# Tuning a helical minibinder for an SCP2 domain

The starting design is a 73-residue, three-helix minibinder set against an SCP2 domain-containing protein from Actinomycetes. Every structure and outcome described here is computed, and none comes from a measurement.

The target, which may be one domain of the full protein: MQIPEFMSPDHVAQMNRLLADSVAVKKAAAAFGGTHSLTYRLDGAPSGVEYWTFEISPTGARFRLGPPATTPDATVSVDWTTMMRSARAEREGREVPAPDAQVSGDAAMMARLQEVVEIARTIATVDSRIPEV

The starting binder: SKKKEKELKKEIKKLKKMLKKIFKEKYGEEEGEKRYEKLVKKMDELEENGVSSDKIIAILMFYIIFYLALWRK

Predicted structure:
Amino acid sequence: MQIPEFMSPDHVAQMNRLLADSVAVKKAAAAFGGTHSLTYRLDGAPSGVEYWTFEISPTGARFRLGPPATTPDATVSVDWTTMMRSARAEREGREVPAPDAQVSGDAAMMARLQEVVEIARTIATVDSRIPEV
Amino acid sequence: SKKKEKELKKEIKKLKKMLKKIFKEKYGEEEGEKRYEKLVKKMDELEENGVSSDKIIAILMFYIIFYLALWRK
Repeated sequence: MQIPEFMSPDHVAQMNRLLADSVAVKKAAAAFGGTHSLTYRLDGAPSGVEYWTFEISPTGARFRLGPPATTPDATVSVDWTTMMRSARAEREGREVPAPDAQVSGDAAMMARLQEVVEIARTIATVDSRIPEV
Repeated sequence: SKKKEKELKKEIKKLKKMLKKIFKEKYGEEEGEKRYEKLVKKMDELEENGVSSDKIIAILMFYIIFYLALWRK
């Protein structure tokens, strides 16, 4: 059986199914209040610019791929190759250096998303394959 | 403003606590603590060198989201 590529549509779909089925995630998202999102903009990908959005709403939490339809609460920009090298370093047990990240938007709201991420990270566990870079 | 900066510093403290938990869960008590302390020392250095609280939060959230997407059972 093929393990999905990291942050591919298949990887995201599998994570989203686990998040959607979790009462704990739904409860954390509802308690957070409102609809909020954090978008990662990854420059320099083979396909150009890649976008990853983590979104929460009163009904739950999920990842979205592609350009965000509405302005997220915050956007963090990082280099795509650096992100993939970081993912591979983590997978291989090596230290992940602090990225050169640029941020725009509501940093306080972005930080608050940790309240839901804390729950989600133990739920949306899906193995993935890191692209060669 | 001073009030907003104070709130950002509170969030930074919370993010550091969560990262400590993540590193210990990922790498074990001793190795996790070592990696956590190295990261926090670097964040403290950036802060001392005038890097904004917004950017510090972005770096800490990078790790938190990164470990969400890469977490294995």

The binder's third helix supplies most of the interface, laying hydrophobic side chains against target residues such as Tyr40, Met83, Pro99 and Val117. Helix 1 runs along the target's helical stretch from Ala107 to Arg121, while helix 2 reaches the target loop around Gly93 and Glu95. Each design below is made from the best one so far, called the baseline, and compared with it.

1. The first design combines M18S and Y63I. Met18, in helix 1, rests against the target's Gln114 and Glu118, while Tyr63, in helix 3, lies along a target loop and hydrogen-bonds to the backbone of Val96, Pro97 and Ala98. Predicted affinity sinks below the baseline. Ser18 hydrogen-bonds to the methionine's former partners, but Ile63 touches only the target's Pro99. Isoleucine has no hydroxyl to offer the loop backbone, a likely cost, though either substitution could be responsible.

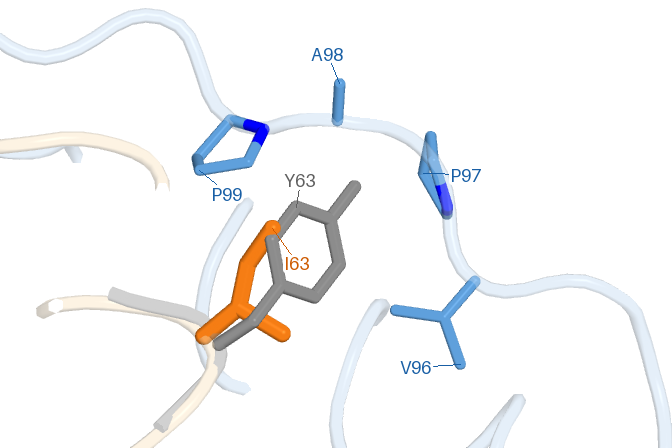
Y63I beside target Val96, Pro97, Ala98 and Pro99, with the old side chain in gray, the new one in orange and the target's residues in blue. Dashes in these pictures mark polar contacts in a single prediction; the text follows the consensus of the predictions, so the two can differ.

2. Next come E11M and L70Y. Glu11, in helix 1, touches the target's Ala111, and Leu70, at the end of helix 3, meets its Phe6 and Ala87. The computed call is unchanged binding. Met11 adds target Ala108, and Tyr70 moves to a different patch that includes target Met15, Phe63 and Ala120. The binder's Ile65 meanwhile loses target Leu38 and Tyr40, so gains and losses may cancel. Neither substitution is kept.

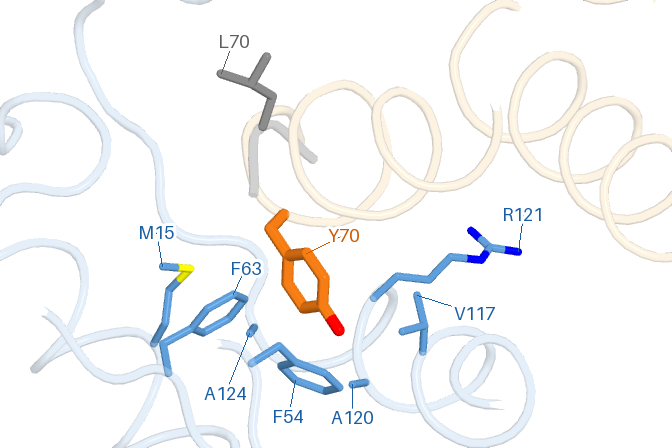
L70Y with target residues including Met15, Phe63, Ala120 and Arg121.

3. This design pairs K21D with D54L. Lys21, in helix 1, forms a salt bridge with the target's Glu118, and Asp54, early in helix 3, sits against its Ala107. The predicted outcome is a large decline in binding. Asp21 finds no lasting partner, Leu54 shifts to target Val103, and the binder's Leu8 leaves target Ala107 and Ala108. Losing the salt bridge may contribute, but so may the loosened fit around Ala107.

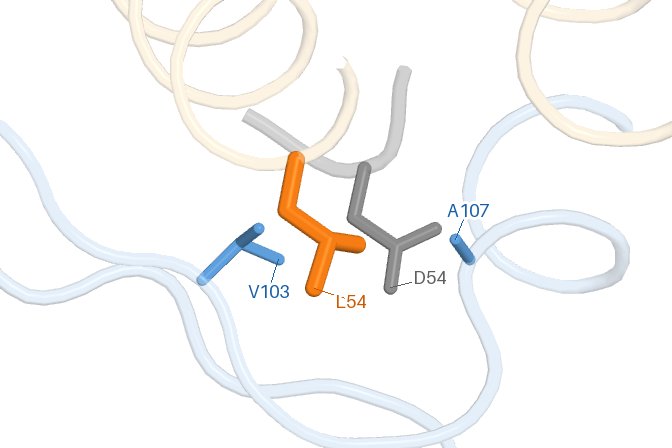
D54L with target Val103 and Ala107.

4. A58L and M61Y both enlarge side chains in helix 3. Ala58 nestles against the target's strand residues Val76 and Val103, while Met61 touches its Met110 and Ala111 and makes a backbone hydrogen bond to its Tyr40. In the model, this design performs far worse than the baseline. Leu58 trades Val76 for target Ala107, and Tyr61 reaches target Leu38, Leu113 and Gln114 but loses the bond to Tyr40. The combined bulk probably keeps the helix from seating well.

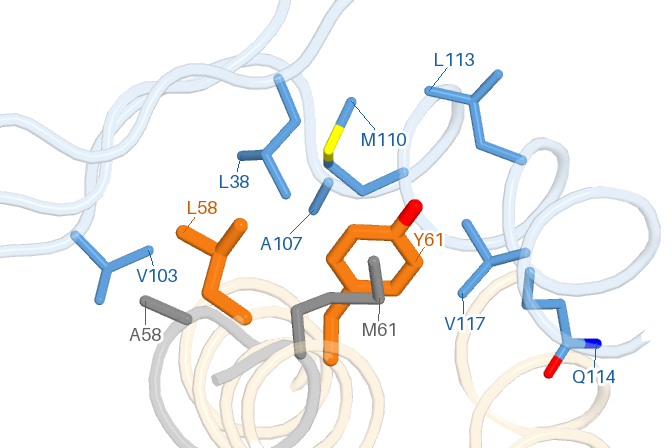
M61Y and A58L among target Leu38, Val103, Ala107, Met110, Leu113 and Gln114.

5. Here E11F accompanies Y67D. Glu11 contacts the target's Ala111, and Tyr67, in helix 3, leans on its Glu90. The predicted verdict is an impaired binder. Phe11 spreads over target Met110, Ala111 and Gln114, but Asp67 puts a negative charge close to Glu90. Repulsion between the carboxylates is a plausible cause, although the pairing leaves that open.

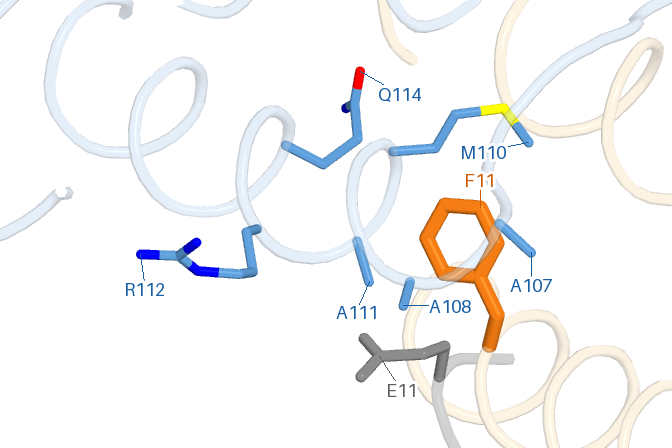
E11F beside target residues including Met110, Ala111 and Gln114.

6. K42L replaces a helix 2 lysine that has no persistent contact with the target. Modelled affinity declines. Leu42 only grazes the target's Ala98, and no existing contact is lost, so the contacts do not explain the result.

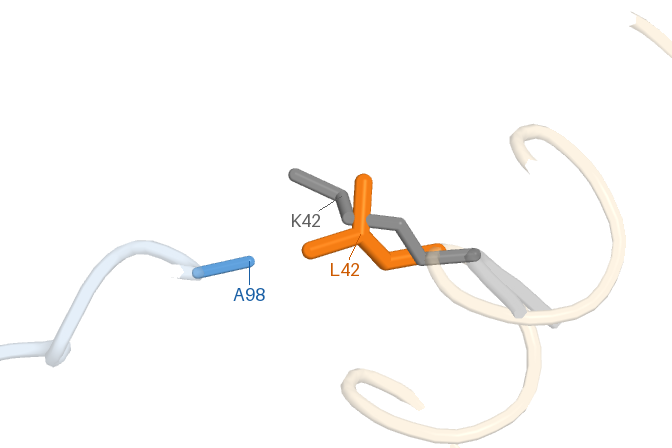
K42L near target Ala98.

7. F66M and L68Q both fall in helix 3. Phe66 covers the target's Met83, Ser86, Ala87, Glu90 and Val96, while Leu68 sits among its Phe54, Phe63, Val117, Ala120 and Arg121. Affinity is expected to stay level with the baseline. Met66 retains all its partners except Met83, whereas Gln68 keeps only Arg121. New contacts elsewhere, including a salt bridge from binder Lys42 to target Glu95, may compensate. The baseline stays as it is.

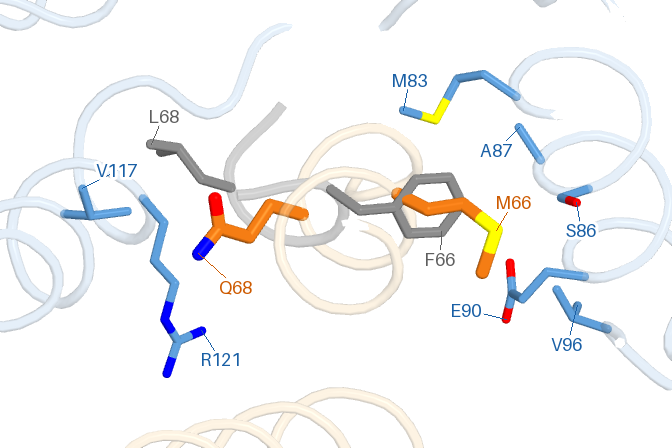
F66M and L68Q with target Met83, Ser86, Ala87, Glu90, Val96, Val117 and Arg121.

8. L15S and I65V each shorten a hydrophobic side chain. Leu15, in helix 1, meets the target's Ala111 and Gln114, and Ile65, in helix 3, meets its Leu38, Tyr40 and Val117. The computed call is weakened binding. Ser15 hydrogen-bonds to Gln114, and Val65 reaches only Tyr40. The new polar contact probably does not repay the nonpolar packing given up at one or both sites.

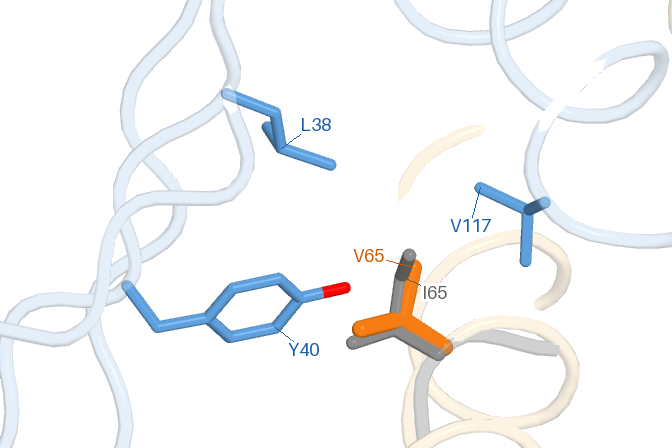
I65V with target Leu38, Tyr40 and Val117.

9. M61T alone changes the methionine that lies against the target's Met110 and Ala111. The predicted outcome is an improvement in binding, and this design becomes the baseline. Thr61 keeps Met110 and the backbone hydrogen bond to target Tyr40, and exchanges Ala111 for Gln114. The binder's Glu7 and Glu11 also gain salt bridges with target Arg112. A compact residue may let the helices settle more closely, which would fit the large decline in the design carrying tyrosine here.

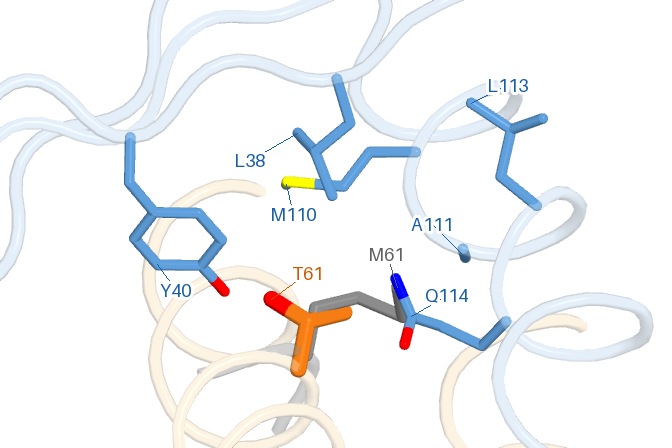
M61T among target Tyr40, Met110, Ala111 and Gln114.

10. K55W replaces the helix 3 lysine that forms a salt bridge with the target's Asp100. Against the target, this design is predicted to perform worse than the baseline. Trp55 lies across target Asp100, Ala101 and Gln102, and the bridge from binder Glu11 to target Arg112 also disappears. An opposite charge seems to suit this acidic loop position better than a broad ring does.

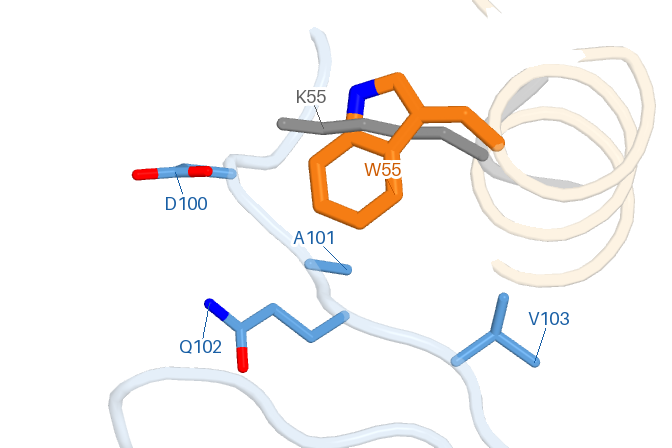
K55W beside target Asp100, Ala101, Gln102 and Val103.

11. I64Y alters a helix 3 isoleucine that touches the target's Gln114 in the current baseline. The modelled verdict is an equivalent binder, and the substitution is not carried forward. Tyr64 makes no consistent contact with the target, which suggests that the isoleucine's contact contributes little.

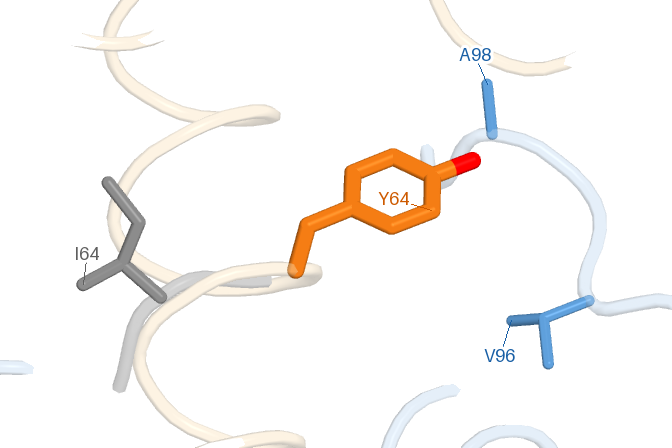
I64Y with target Val96 and Ala98, the old binder overlaid on the new pose.

12. L15K and K26E both sit in helix 1. Leu15 rests on the target's Ala111 and Gln114, while Lys26 now just brushes its Glu90. Predicted affinity declines sharply. The model cannot place this binder reliably, so its new contacts are unknown. Burying a charge at position 15 could be costly, as could bringing an acid toward Glu90.

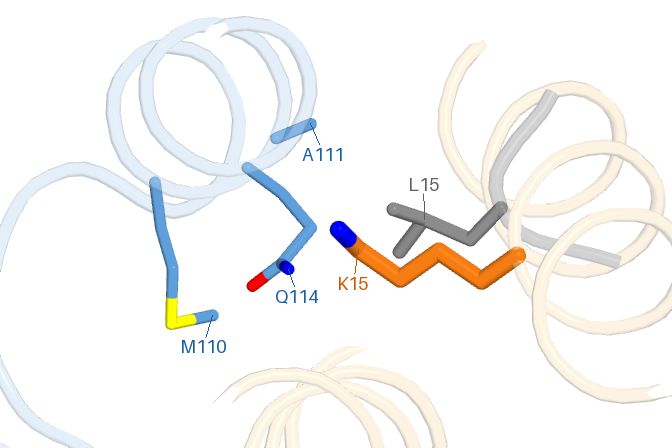
L15K with target Met110, Ala111 and Gln114.

13. I57Y and L68W put aromatic rings into helix 3. Ile57 contacts the target's Ala107, Met110 and Ala111, and Leu68 its Phe63, Val117, Ala120 and Arg121. Computed affinity falls below the baseline. Trp68 keeps those neighbors and hydrogen-bonds to the backbone of target Ala124. Tyr57 keeps Met110 and bonds to the backbone of Ala111, but the binder's Glu7 and Leu8 lose contacts nearby. The tyrosine may crowd helix 1, though the tryptophan could also be too large.

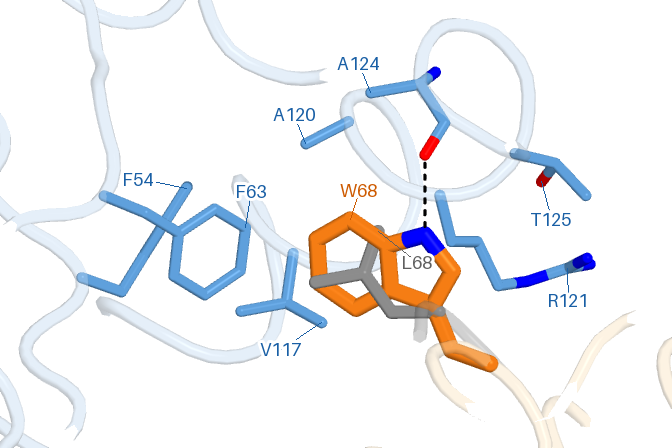
L68W among target Phe63, Val117, Ala120, Arg121 and Ala124.

14. This design joins K21E and I65T. Lys21 pairs with the target's Glu118 while lying near its like-charged Arg121, and Ile65 touches its Tyr40. The prediction is unchanged binding, and neither substitution is kept. Glu21 has no stable partner, while Thr65 hydrogen-bonds to target Tyr40 and Gln114 and touches Val117. Either those bonds offset the lost salt bridge or the bridge matters little, in which case D54L may explain much of the drop in design 3.

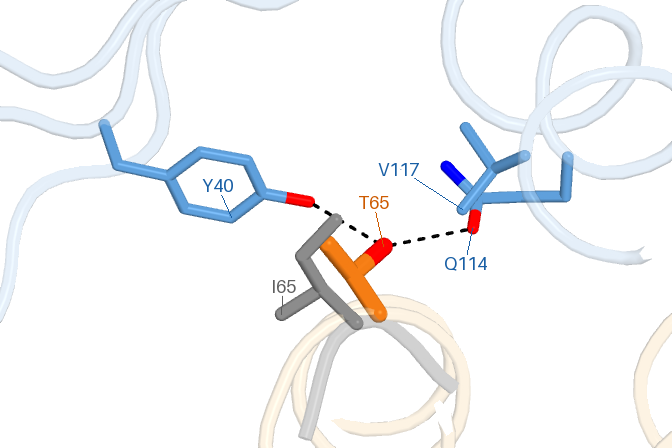
I65T with target Tyr40, Gln114 and Val117.

15. L68F comes with W71Y. Leu68 occupies the patch around the target's Phe63 and Val117, and Trp71, in the binder's tail, lies on target Arg121 and Thr125. The modelled outcome is improved binding, so both substitutions join M61T in the baseline. Phe68 keeps the leucine's partners and adds target Met15 and Ala124, while Tyr71 settles on target Thr125 and Val126. Phenylalanine may fill the hydrophobic patch without tryptophan's bulk, but its effect cannot be separated from that of W71Y.

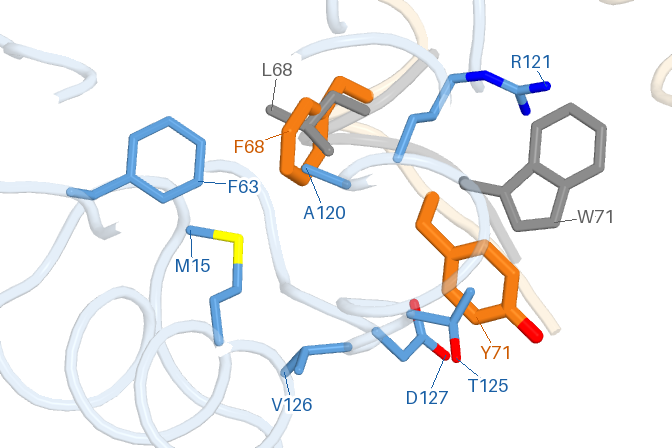
L68F and W71Y with target Met15, Phe63, Ala120, Arg121, Thr125 and Val126.

16. E25P replaces the helix 1 glutamate that forms a salt bridge with the target's Arg121. In the prediction, this design performs worse than the baseline. Pro25 does not engage the target. The missing charge pair is a likely reason, and proline, which lacks a backbone amide hydrogen, may also disturb the helix.

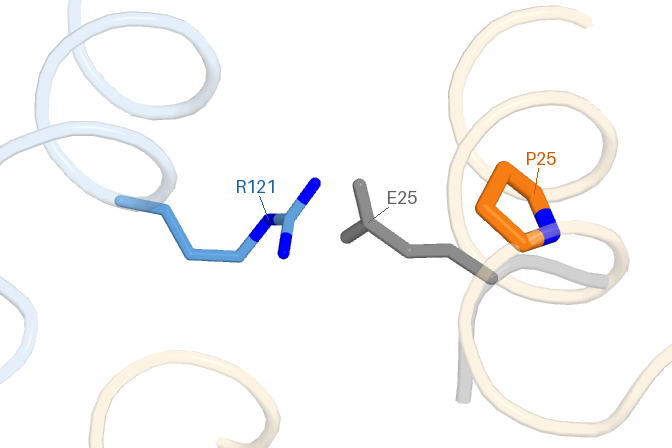
E25P near target Arg121.

17. F66L and Y67M change neighbors in helix 3. Phe66 spans the target's Met83, Ser86, Ala87, Glu90 and Val96, and Tyr67 touches Glu90. The predicted verdict is an improved binder, and both substitutions are kept. Leu66 holds Met83, Ser86 and Ala87, while Met67 reaches both Glu90 and target Arg121. The binder's Lys26 loses its salt bridge to Glu90, but its Tyr27 and Arg35 gain hydrogen bonds to the target backbone at Glu90 and Gly93. Slimmer side chains may together allow that closer approach.

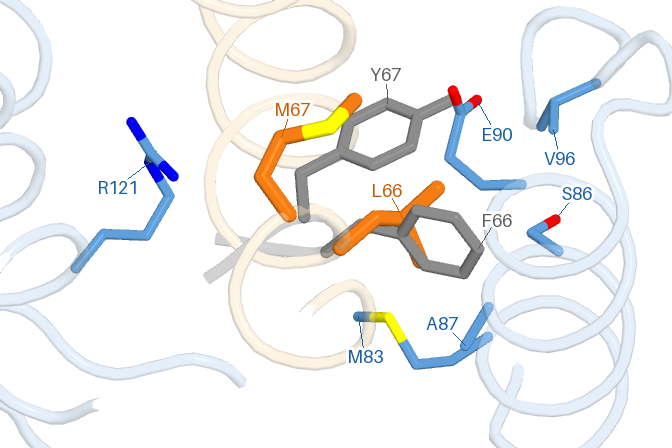
F66L and Y67M with target Met83, Ser86, Ala87, Glu90, Val96 and Arg121.

Design 17 is the best overall, carrying M61T, F66L, Y67M, L68F and W71Y. It is predicted to bind far better than the starting design, and its interface is modelled with confidence.

Its sequence: SKKKEKELKKEIKKLKKMLKKIFKEKYGEEEGEKRYEKLVKKMDELEENGVSSDKIIAILTFYIILMFALYRK

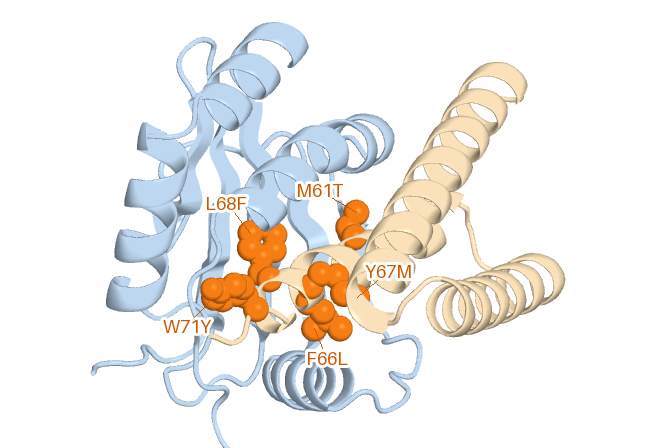
The whole final complex, with the target in pale blue, the binder in pale orange and the side chains that differ from the start as orange spheres.

What does this target want from a binder? The predictions favor a mostly hydrophobic helix 3 with carefully sized side chains. On the binder, that means a small Ala58 against the target's strands and a compact Thr61 beside target Met110, with M61T the only gain traced to a single substitution. Binder Phe62 and Ile65 cover the surface around target Met83, and binder Tyr63 hydrogen-bonds to the target's loop backbone. Further along the binder, the favored residues come as pairs: nonpolar Leu66 with Met67, and aromatic Phe68 with Tyr71.

Around that core, the predictions favor keeping the binder's Leu15 nonpolar and preserving the salt bridges from its Glu25 to target Arg121 and from its Lys55 to target Asp100. They also prefer lysine to leucine at binder position 42, while position 64 tolerates tyrosine. With less certainty, since the evidence comes from paired substitutions, they argue against leucine at 54, added bulk at 57, 58 and 61, loss of the tyrosine at 63, and an acid at 67 next to the target's Glu90.